Remodelling a minibinder against a KTSC domain-containing protein

The surface that this 94-residue minibinder covered on its target, a KTSC domain-containing protein from Bacillota, had two main parts. One was a stretch of strands and a connecting turn, rich in aromatic side chains. The other was a nearby loop that mixed tyrosines with charged residues.

Target sequence: MKKIIGNLLYDTEKAEKIYSYRSKRKTGSFGAVNFYSWFDIDVYKTKKDNYFIYGCPSDEYKYSLKPFIEEFSEPEFKEILKKIDPDRYTEFGFDDIEEA

Starting binder sequence: GDDDPNNPIIRLDDLEKDEDDPDILVIDAEVKVGATITVELSEKVKLTFRVERESDDRLRVTITDADGRTMTMIFARKKDDDRLRLRLAIELNN

Backbone model:
């Protein structure tokens, strides 16, 4: 999948998938409720060390929901790892965690 | 009887809370084409989900609120399968 954001082309076929996780994301509002859906998120890193994510609906396929590409960042990736996969944090070259 | 298996009513106390965000409630039900599910969050907040065949490979879920407003979600349908896992997370607006 490809997407142009600003002057940058993000292309899942030309970047390295470095991580995958599942996330719930707001998909809309209706009356007094907000709707969320689960997405399978792939984290990509480009050859220029820019991050982005590719998300796809993770449950029974909903044609009302579409895959997406969004900009992402190293700080955001660190926060995801700290939350859901802290044991693998150093595998990505991150060494900024101190023992309390 | 008083409980129609094609028209179940799910109340707030019957919904699971999301593990990571307790303000998010999870609807997770297996339904058939022709089913209507009513989710009652309060006396004034309810959603009715009606499942219909859209095409050979699609199911249409029409959601109606207490004011009669509607929205539609389209789900994939496997061949020869009129069942859908209706899995949605919802949060009440303030």
């Amino acid at each position: 999948m490809k997407k142009i954001i600003g002057n940058l082309l993000y292309d899942t076929e030309k970047a390295e998938k470095i991580y995958s996780y599942r996330s719930k994301r707001k998909t809309g509002s209706f009356g007094a409720v907000n709707f969320y859906s689960w997405f399978d998120i792939d984290v990509y890193k480009t050859k220029k060390d820019n991050y982005f994510i590719y998300g796809c609906p993770s449950d029974e396929y909903k044609y009302s929901l579409k895959p997406f590409i969004e900009e992402f960042s190293e700080p955001e990736f660190k926060e995801i790892l700290k939350k859901i996969d802290p044991d693998r944090y150093t595998e990505f070259g991150f060494d900024d965690i101190e023992e309390a | 009887g008083d409980d129609d298996p094609n028209n179940p009513i799910i109340r707030l106390d019957d919904l699971e809370k999301d593990e990571d965000d307790p303000d998010i409630l999870v609807i997770d039900a297996e339904v058939k084409v022709g089913a209507t599910i009513t989710v009652e969050l309060s006396e004034k907040v309810k959603l009715t989900f009606r499942v219909e065949r859209e095409s050979d490979d699609r199911l249409r879920v029409t959601i109606t609120d207490a004011d009669g407003r509607t929205m539609t979600m389209i789900f994939a349908r496997k061949k020869d399968d009129d069942r859908l896992r209706l899995r949605l997370a919802i949060e009440l607006n303030n």

All structures and outcomes described here were computed from models of the interface, and none was measured.

At the start, binder strand 7 paired its backbone with target N34 and Y36, and strand 6 paired with target Y61 and Y63. Binder L47, I63, M71 and I90 gathered around the hydrophobic patch of target F30, V33 and F35. Each variant was made by replacing residues in the working design, meaning the best binder up to that point.

The first variant combined D20R, D65N, A89L and I90V, and predicted binding stayed about the same. Binder L89 kept the backbone hydrogen bond to target Y36, and V90 touched target V33 as well as F35. However, R20 brought a positive charge near target R22, and binder A76 lost its backbone bond to target Y61. Gains and losses may have cancelled, and the starting sequence remained the working design.

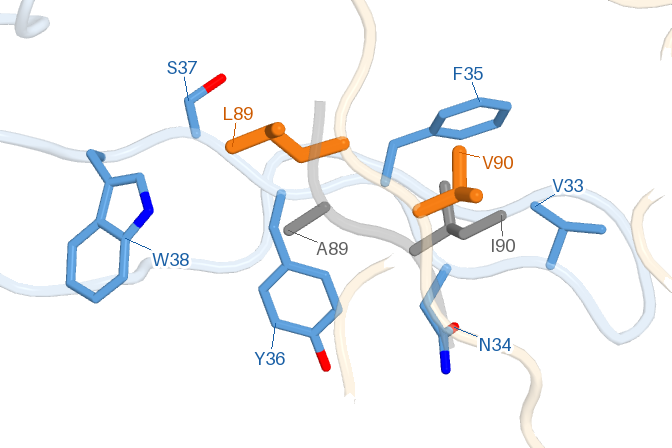
A89L and I90V are shown with old side chains in gray, new ones in orange, and target residues V33 through W38 in blue. In every panel, a dashed line is a polar contact in that particular model; the discussion ignores those that don't recur across predictions.

With M71E and I90W, the modelled interaction was essentially unchanged. Both positions gave up target F35: the glutamate retained only target F30, and the tryptophan lay against target A32. Binder I63 now reached F35, which may have compensated. Neither replacement was kept.

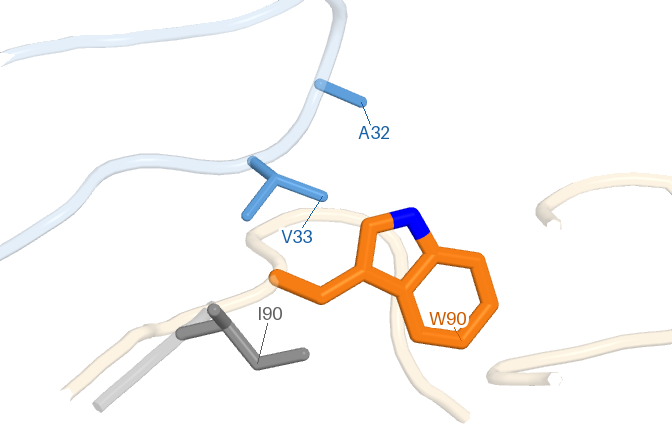
I90W is shown near target A32 and V33, with the old binder laid onto the new pose.

E91K alone made no appreciable difference to predicted binding and was set aside. The glutamate's side-chain hydrogen bonds to target N34 and Y36 disappeared, but lysine preserved the backbone pairing with N34 and still rested against Y36. Binder D20 also gained a salt bridge to target K24. The lost bonds therefore seemed dispensable or readily offset.

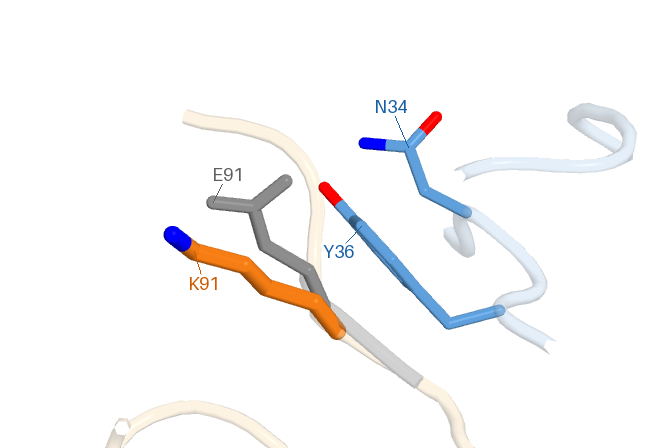
E91K is shown beside target N34 and Y36.

A variant carrying V45S, D57N, R85A and L92R was predicted to bind about as tightly as the working design, and it was not retained. Serine loosened the contact that V45 had made with target A32, while the other three positions had only grazed the target to begin with. Their peripheral placement probably explained the tolerance.

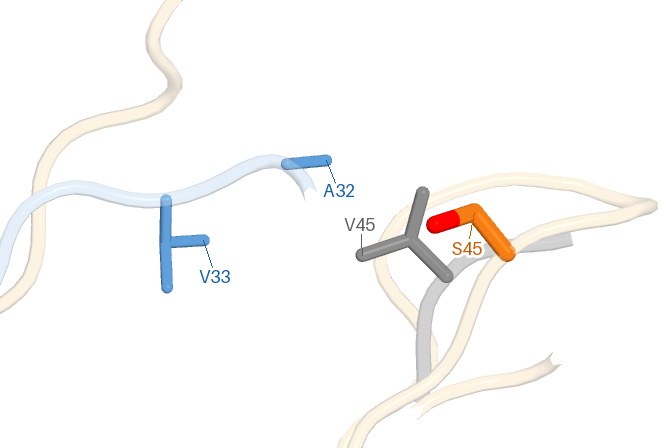
V45S is shown beside target A32 and V33.

Together, R69L, I74V, A76M and E91V were predicted to impair binding and were discarded. In strand 6, positions 74 and 76 lost their backbone bonds to target Y63 and Y61, and binder F75 came away from target K62. V91 lacked the glutamate's side-chain bonds, but lysine had shed those without penalty. Loosening of strand 6 was thus a plausible cause, although no replacement was isolated.

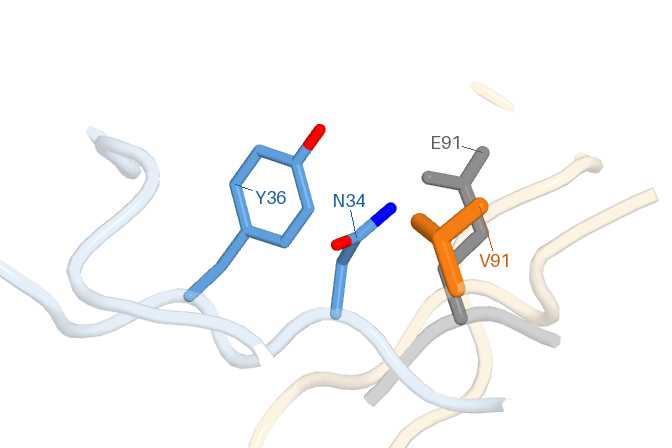
E91V is shown with target N34 and Y36.

R58K, in strand 5, left the predicted stability of the complex where it was, and the working design stood. Lysine lay against target Y63 as arginine had, consistent with either long, positively charged side chain suiting the tyrosine ring.

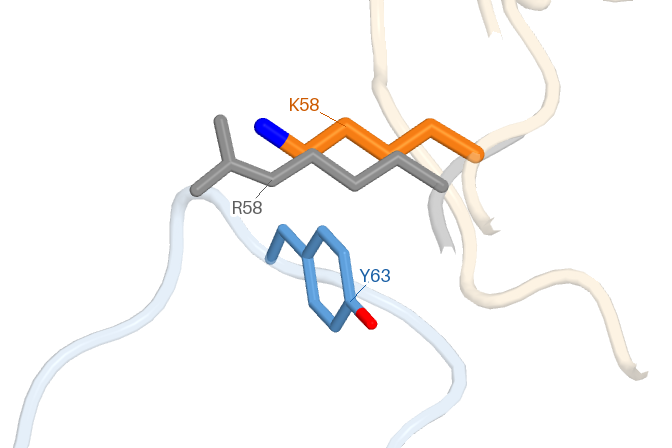
R58K is shown next to target Y63.

The single replacement A89P was predicted to improve binding. Like alanine, proline contacted target Y36 and W38 and made a backbone bond with Y36. Proline has no amide hydrogen to donate, but its carbonyl can still accept a bond, and its ring may have held strand 7 in a favorable shape. Strand 6 also shifted: binder A76 gained a backbone bond to target E60, while I74 lost its pairing with target Y63. P89 entered the working design.

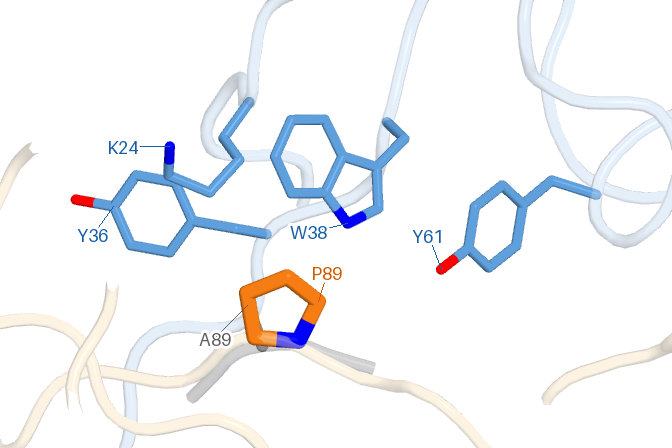
A89P is shown among target K24, Y36, W38 and Y61.

The modelled interaction got stronger with A35N and A66L, and both were carried forward. Neither binder position, in strand 3 and a loop respectively, made steady contact with the target before or after. Elsewhere, binder R77 gained a salt bridge to target E60, and P89 lost contact with target W38. The effect may have been indirect, as the contacts offered no clear explanation.

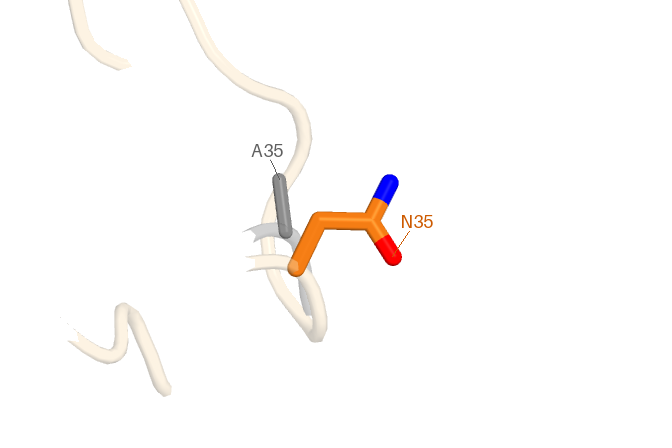
A35N is shown on the binder, with no target residue close enough to be drawn.

The variant with E91I and N93D was predicted to bind more weakly and was dropped. Isoleucine gave up the side-chain hydrogen bonds to target N34 and Y36. Aspartate kept its bonds to target A32 and N34 but lost the one to the backbone of target G31, perhaps because it lacks asparagine's donor group. Binder I24 and D57 also left target Y36 and Y63, respectively. Either replacement could have been responsible.

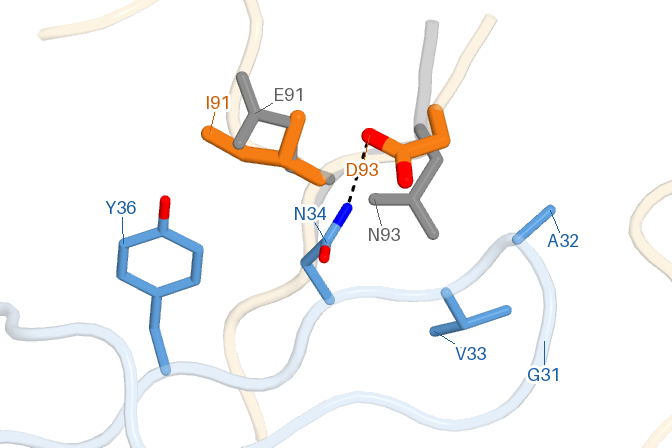
E91I and N93D are shown along target G31, A32, V33, N34 and Y36.

R58K, F75M, D81S and E91K were jointly predicted to stabilize the complex, and all four joined the working design. K58 stayed against target Y63, M75 took over the phenylalanine's contacts with target E60 and Y61, and S81 remained off the interface. K91 traded the glutamate's side-chain bonds for another backbone-mediated bond with target N34. Nearby, binder D20 formed a salt bridge with target K24, R87 bonded to target Y61, and P89 regained target W38, although the R77 salt bridge was lost. R58K and E91K had each been neutral on the starting design, so the gain may have depended on the other replacements or on the combination.

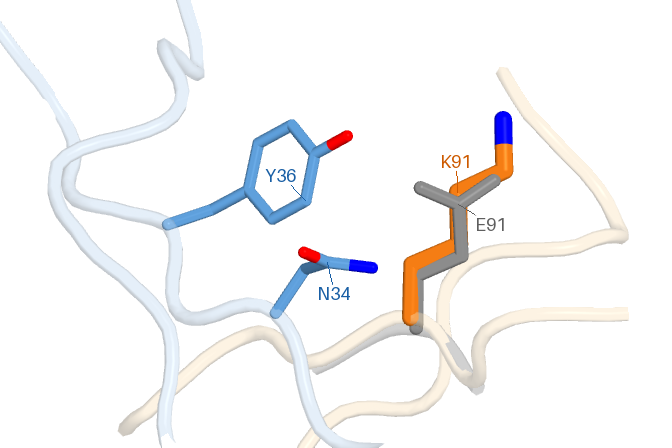
E91K is shown with target N34 and Y36.

Introducing D65V and M71V had little effect on predicted binding, and neither was adopted. V65 contacted target G31 in addition to F30, whereas the shorter V71 no longer reached target F35. Binder L47 and I63 both lost F30. The cover over this hydrophobic patch seemed able to rearrange at little cost.

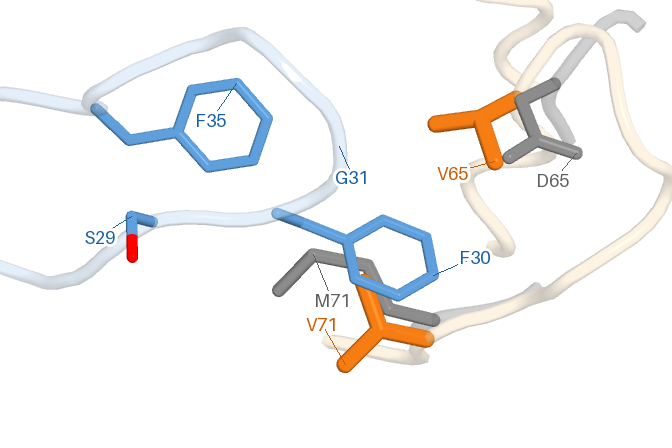
M71V and D65V are shown around target S29, F30, G31 and F35.

M73Q, M75A, L88Y and N93L made the modelled interaction weaker, so the working design was unchanged. Trimming position 75 to alanine removed its contact with target E60, and neighboring A76 lost its backbone bond there as strand 6 returned to pairing with target Y61 and Y63. Leucine at 93 could not reproduce the side-chain hydrogen bond to target N34. Binder Y88 added a contact with target K62, apparently too little to offset the other changes.

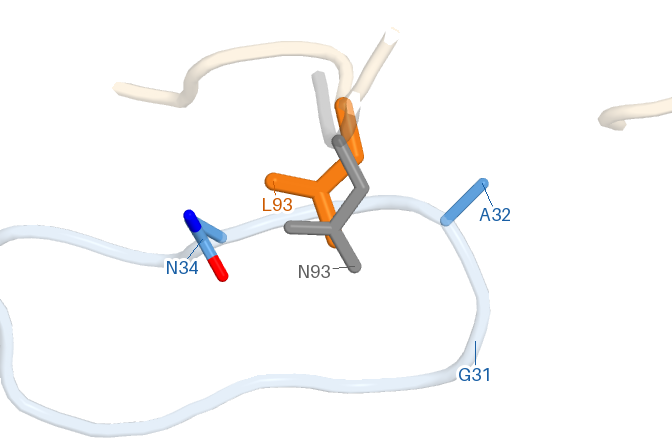
N93L is shown beside target G31, A32 and N34.

The pair I63A and R87K was predicted neither to improve nor to impair binding, and it was left out. A63 retained target F30 but lost F35, while K87 gave up target W38 and the bond to target Y61. Binder F49 came into contact with F35 and N93 bonded to the backbone of target G31, which may have made up the difference.

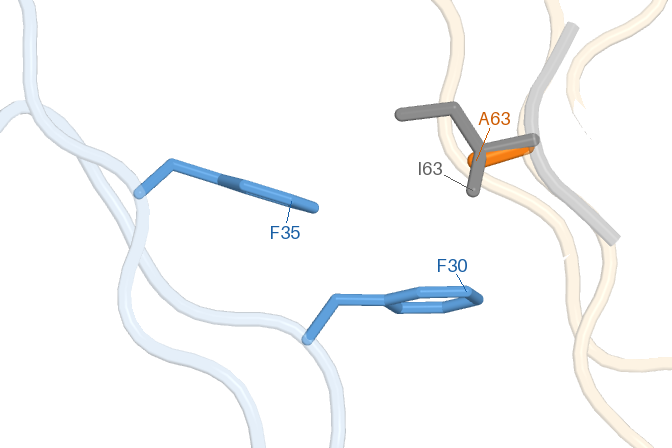
I63A is shown with target F30 and F35.

Predicted binding also held level with D20W and M71F, which were not taken forward. Tryptophan sacrificed the salt bridge to target K24 but stayed against target K83. Phenylalanine met target F30 and F35 just as methionine had, so an extra aromatic ring offered no evident advantage in this pairing.

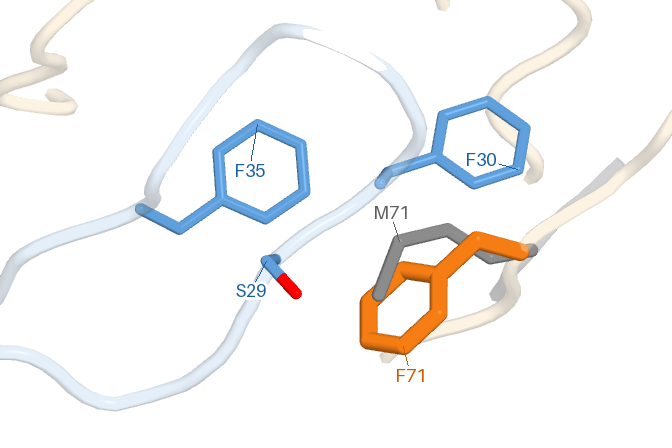
M71F is shown near target S29, F30 and F35.

N93T on its own gave a modelled interaction of similar strength, and asparagine stayed. Threonine preserved the backbone pairing with target A32 and the hydrogen bond to target N34, and it added a bond to the A32 backbone. A small, uncharged polar side chain appeared to be an adequate substitute at this turn.

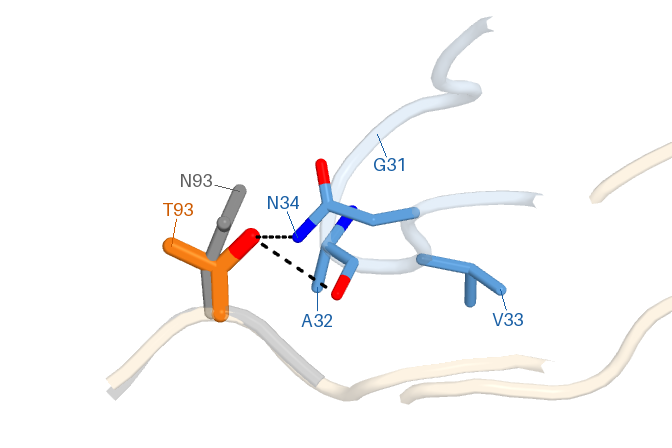
N93T is shown along target G31, A32, V33 and N34.

The combination of L47T, M73I, I74Q and N93L was predicted to destabilize the complex severely and was rejected. Binder L47 had touched target F30, V33 and F35, whereas threonine held none of them. Q74 only brushed target Y63 and lost the backbone bond to target S64, while I73 made no steady contact. L93 again lacked the hydrogen bond to target N34. Simultaneous damage at the hydrophobic patch, the loop and the turn probably accounted for the size of the loss, though the shares could not be separated.

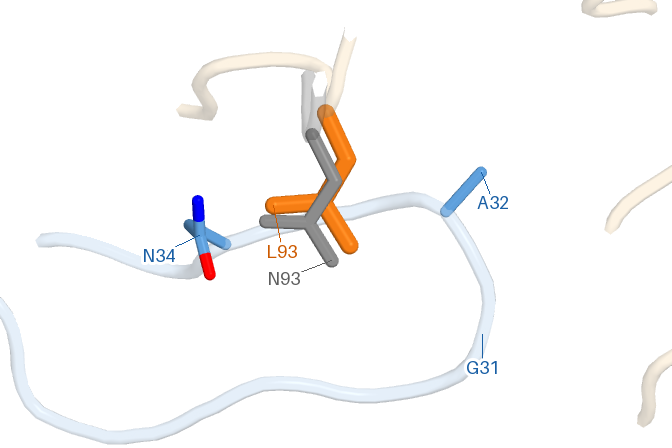
N93L is shown with target G31, A32 and N34.

When T70R accompanied N93T, predicted binding was much as before, and neither was kept. Position 70 only skimmed target F30 with either side chain. This time T93 bonded to target A32 but not to N34, suggesting that loss of the N34 bond alone did not explain the results with leucine.

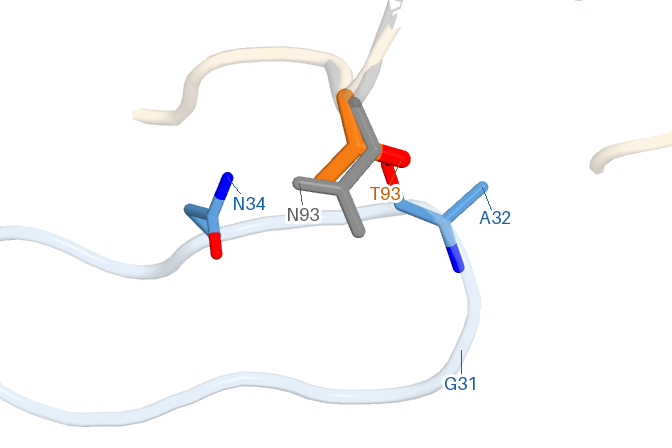
N93T is shown beside target G31, A32 and N34.

A76L and L88M left the modelled interaction about equally strong and were not incorporated. L76 kept the backbone bond to target E60 while exchanging contact with target Y63 for D59. M88 stayed on target F35 and also reached target Y61. The altered contacts along the loop brought no evident benefit.

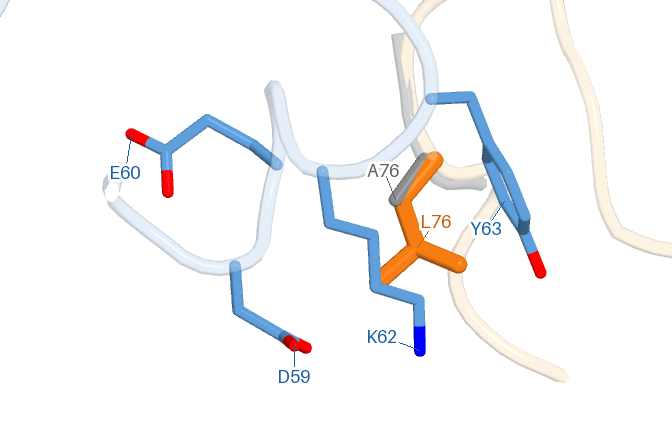
A76L is shown near target D59, E60, K62 and Y63.

The best design overall carried A35N, R58K, A66L, F75M, D81S, A89P and E91K. It was predicted to bind far more tightly than the starting binder, and its interface was modelled with confidence.

Final binder sequence: GDDDPNNPIIRLDDLEKDEDDPDILVIDAEVKVGNTITVELSEKVKLTFRVERESDDKLRVTITDLDGRTMTMIMARKKDSDRLRLRLPIKLNN

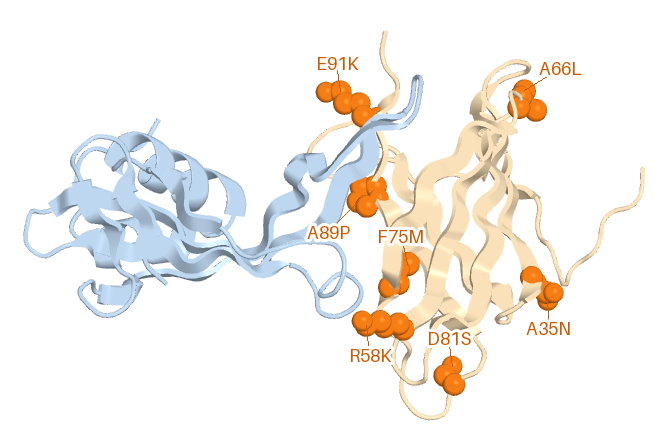
The whole final complex is shown with the target in pale blue, the binder in pale orange, and side chains that differ from the start as orange spheres.

Taken together, the predictions favored a binder whose backbone paired with target Y36, N34 and A32 through positions 89, 91 and 93. Proline at 89 was the only replacement predicted to improve binding on its own. Position 91 accepted long, charged glutamate or lysine, and position 93 accepted uncharged, polar asparagine or threonine. Valine or isoleucine at 91 and leucine or aspartate at 93 appeared only in variants predicted to bind more weakly, always alongside other replacements.

Over target F30, V33 and F35, the models favored hydrophobic cover from binder L47, I63, M71, L88 and I90, with some latitude at the last four. Along the target loop from E60 to S64, they favored a close-fitting strand 6, with isoleucine at 74, a sizeable hydrophobic residue such as methionine at 75, and a backbone bond from 76, supported by lysine or arginine at 58. Binder D18 and D20 complemented target K24, although the D20 salt bridge seemed expendable. Above all, the predictions argued against putting polar side chains at 47 and 74 as part of a change that loosened the hydrophobic patch and the loop together.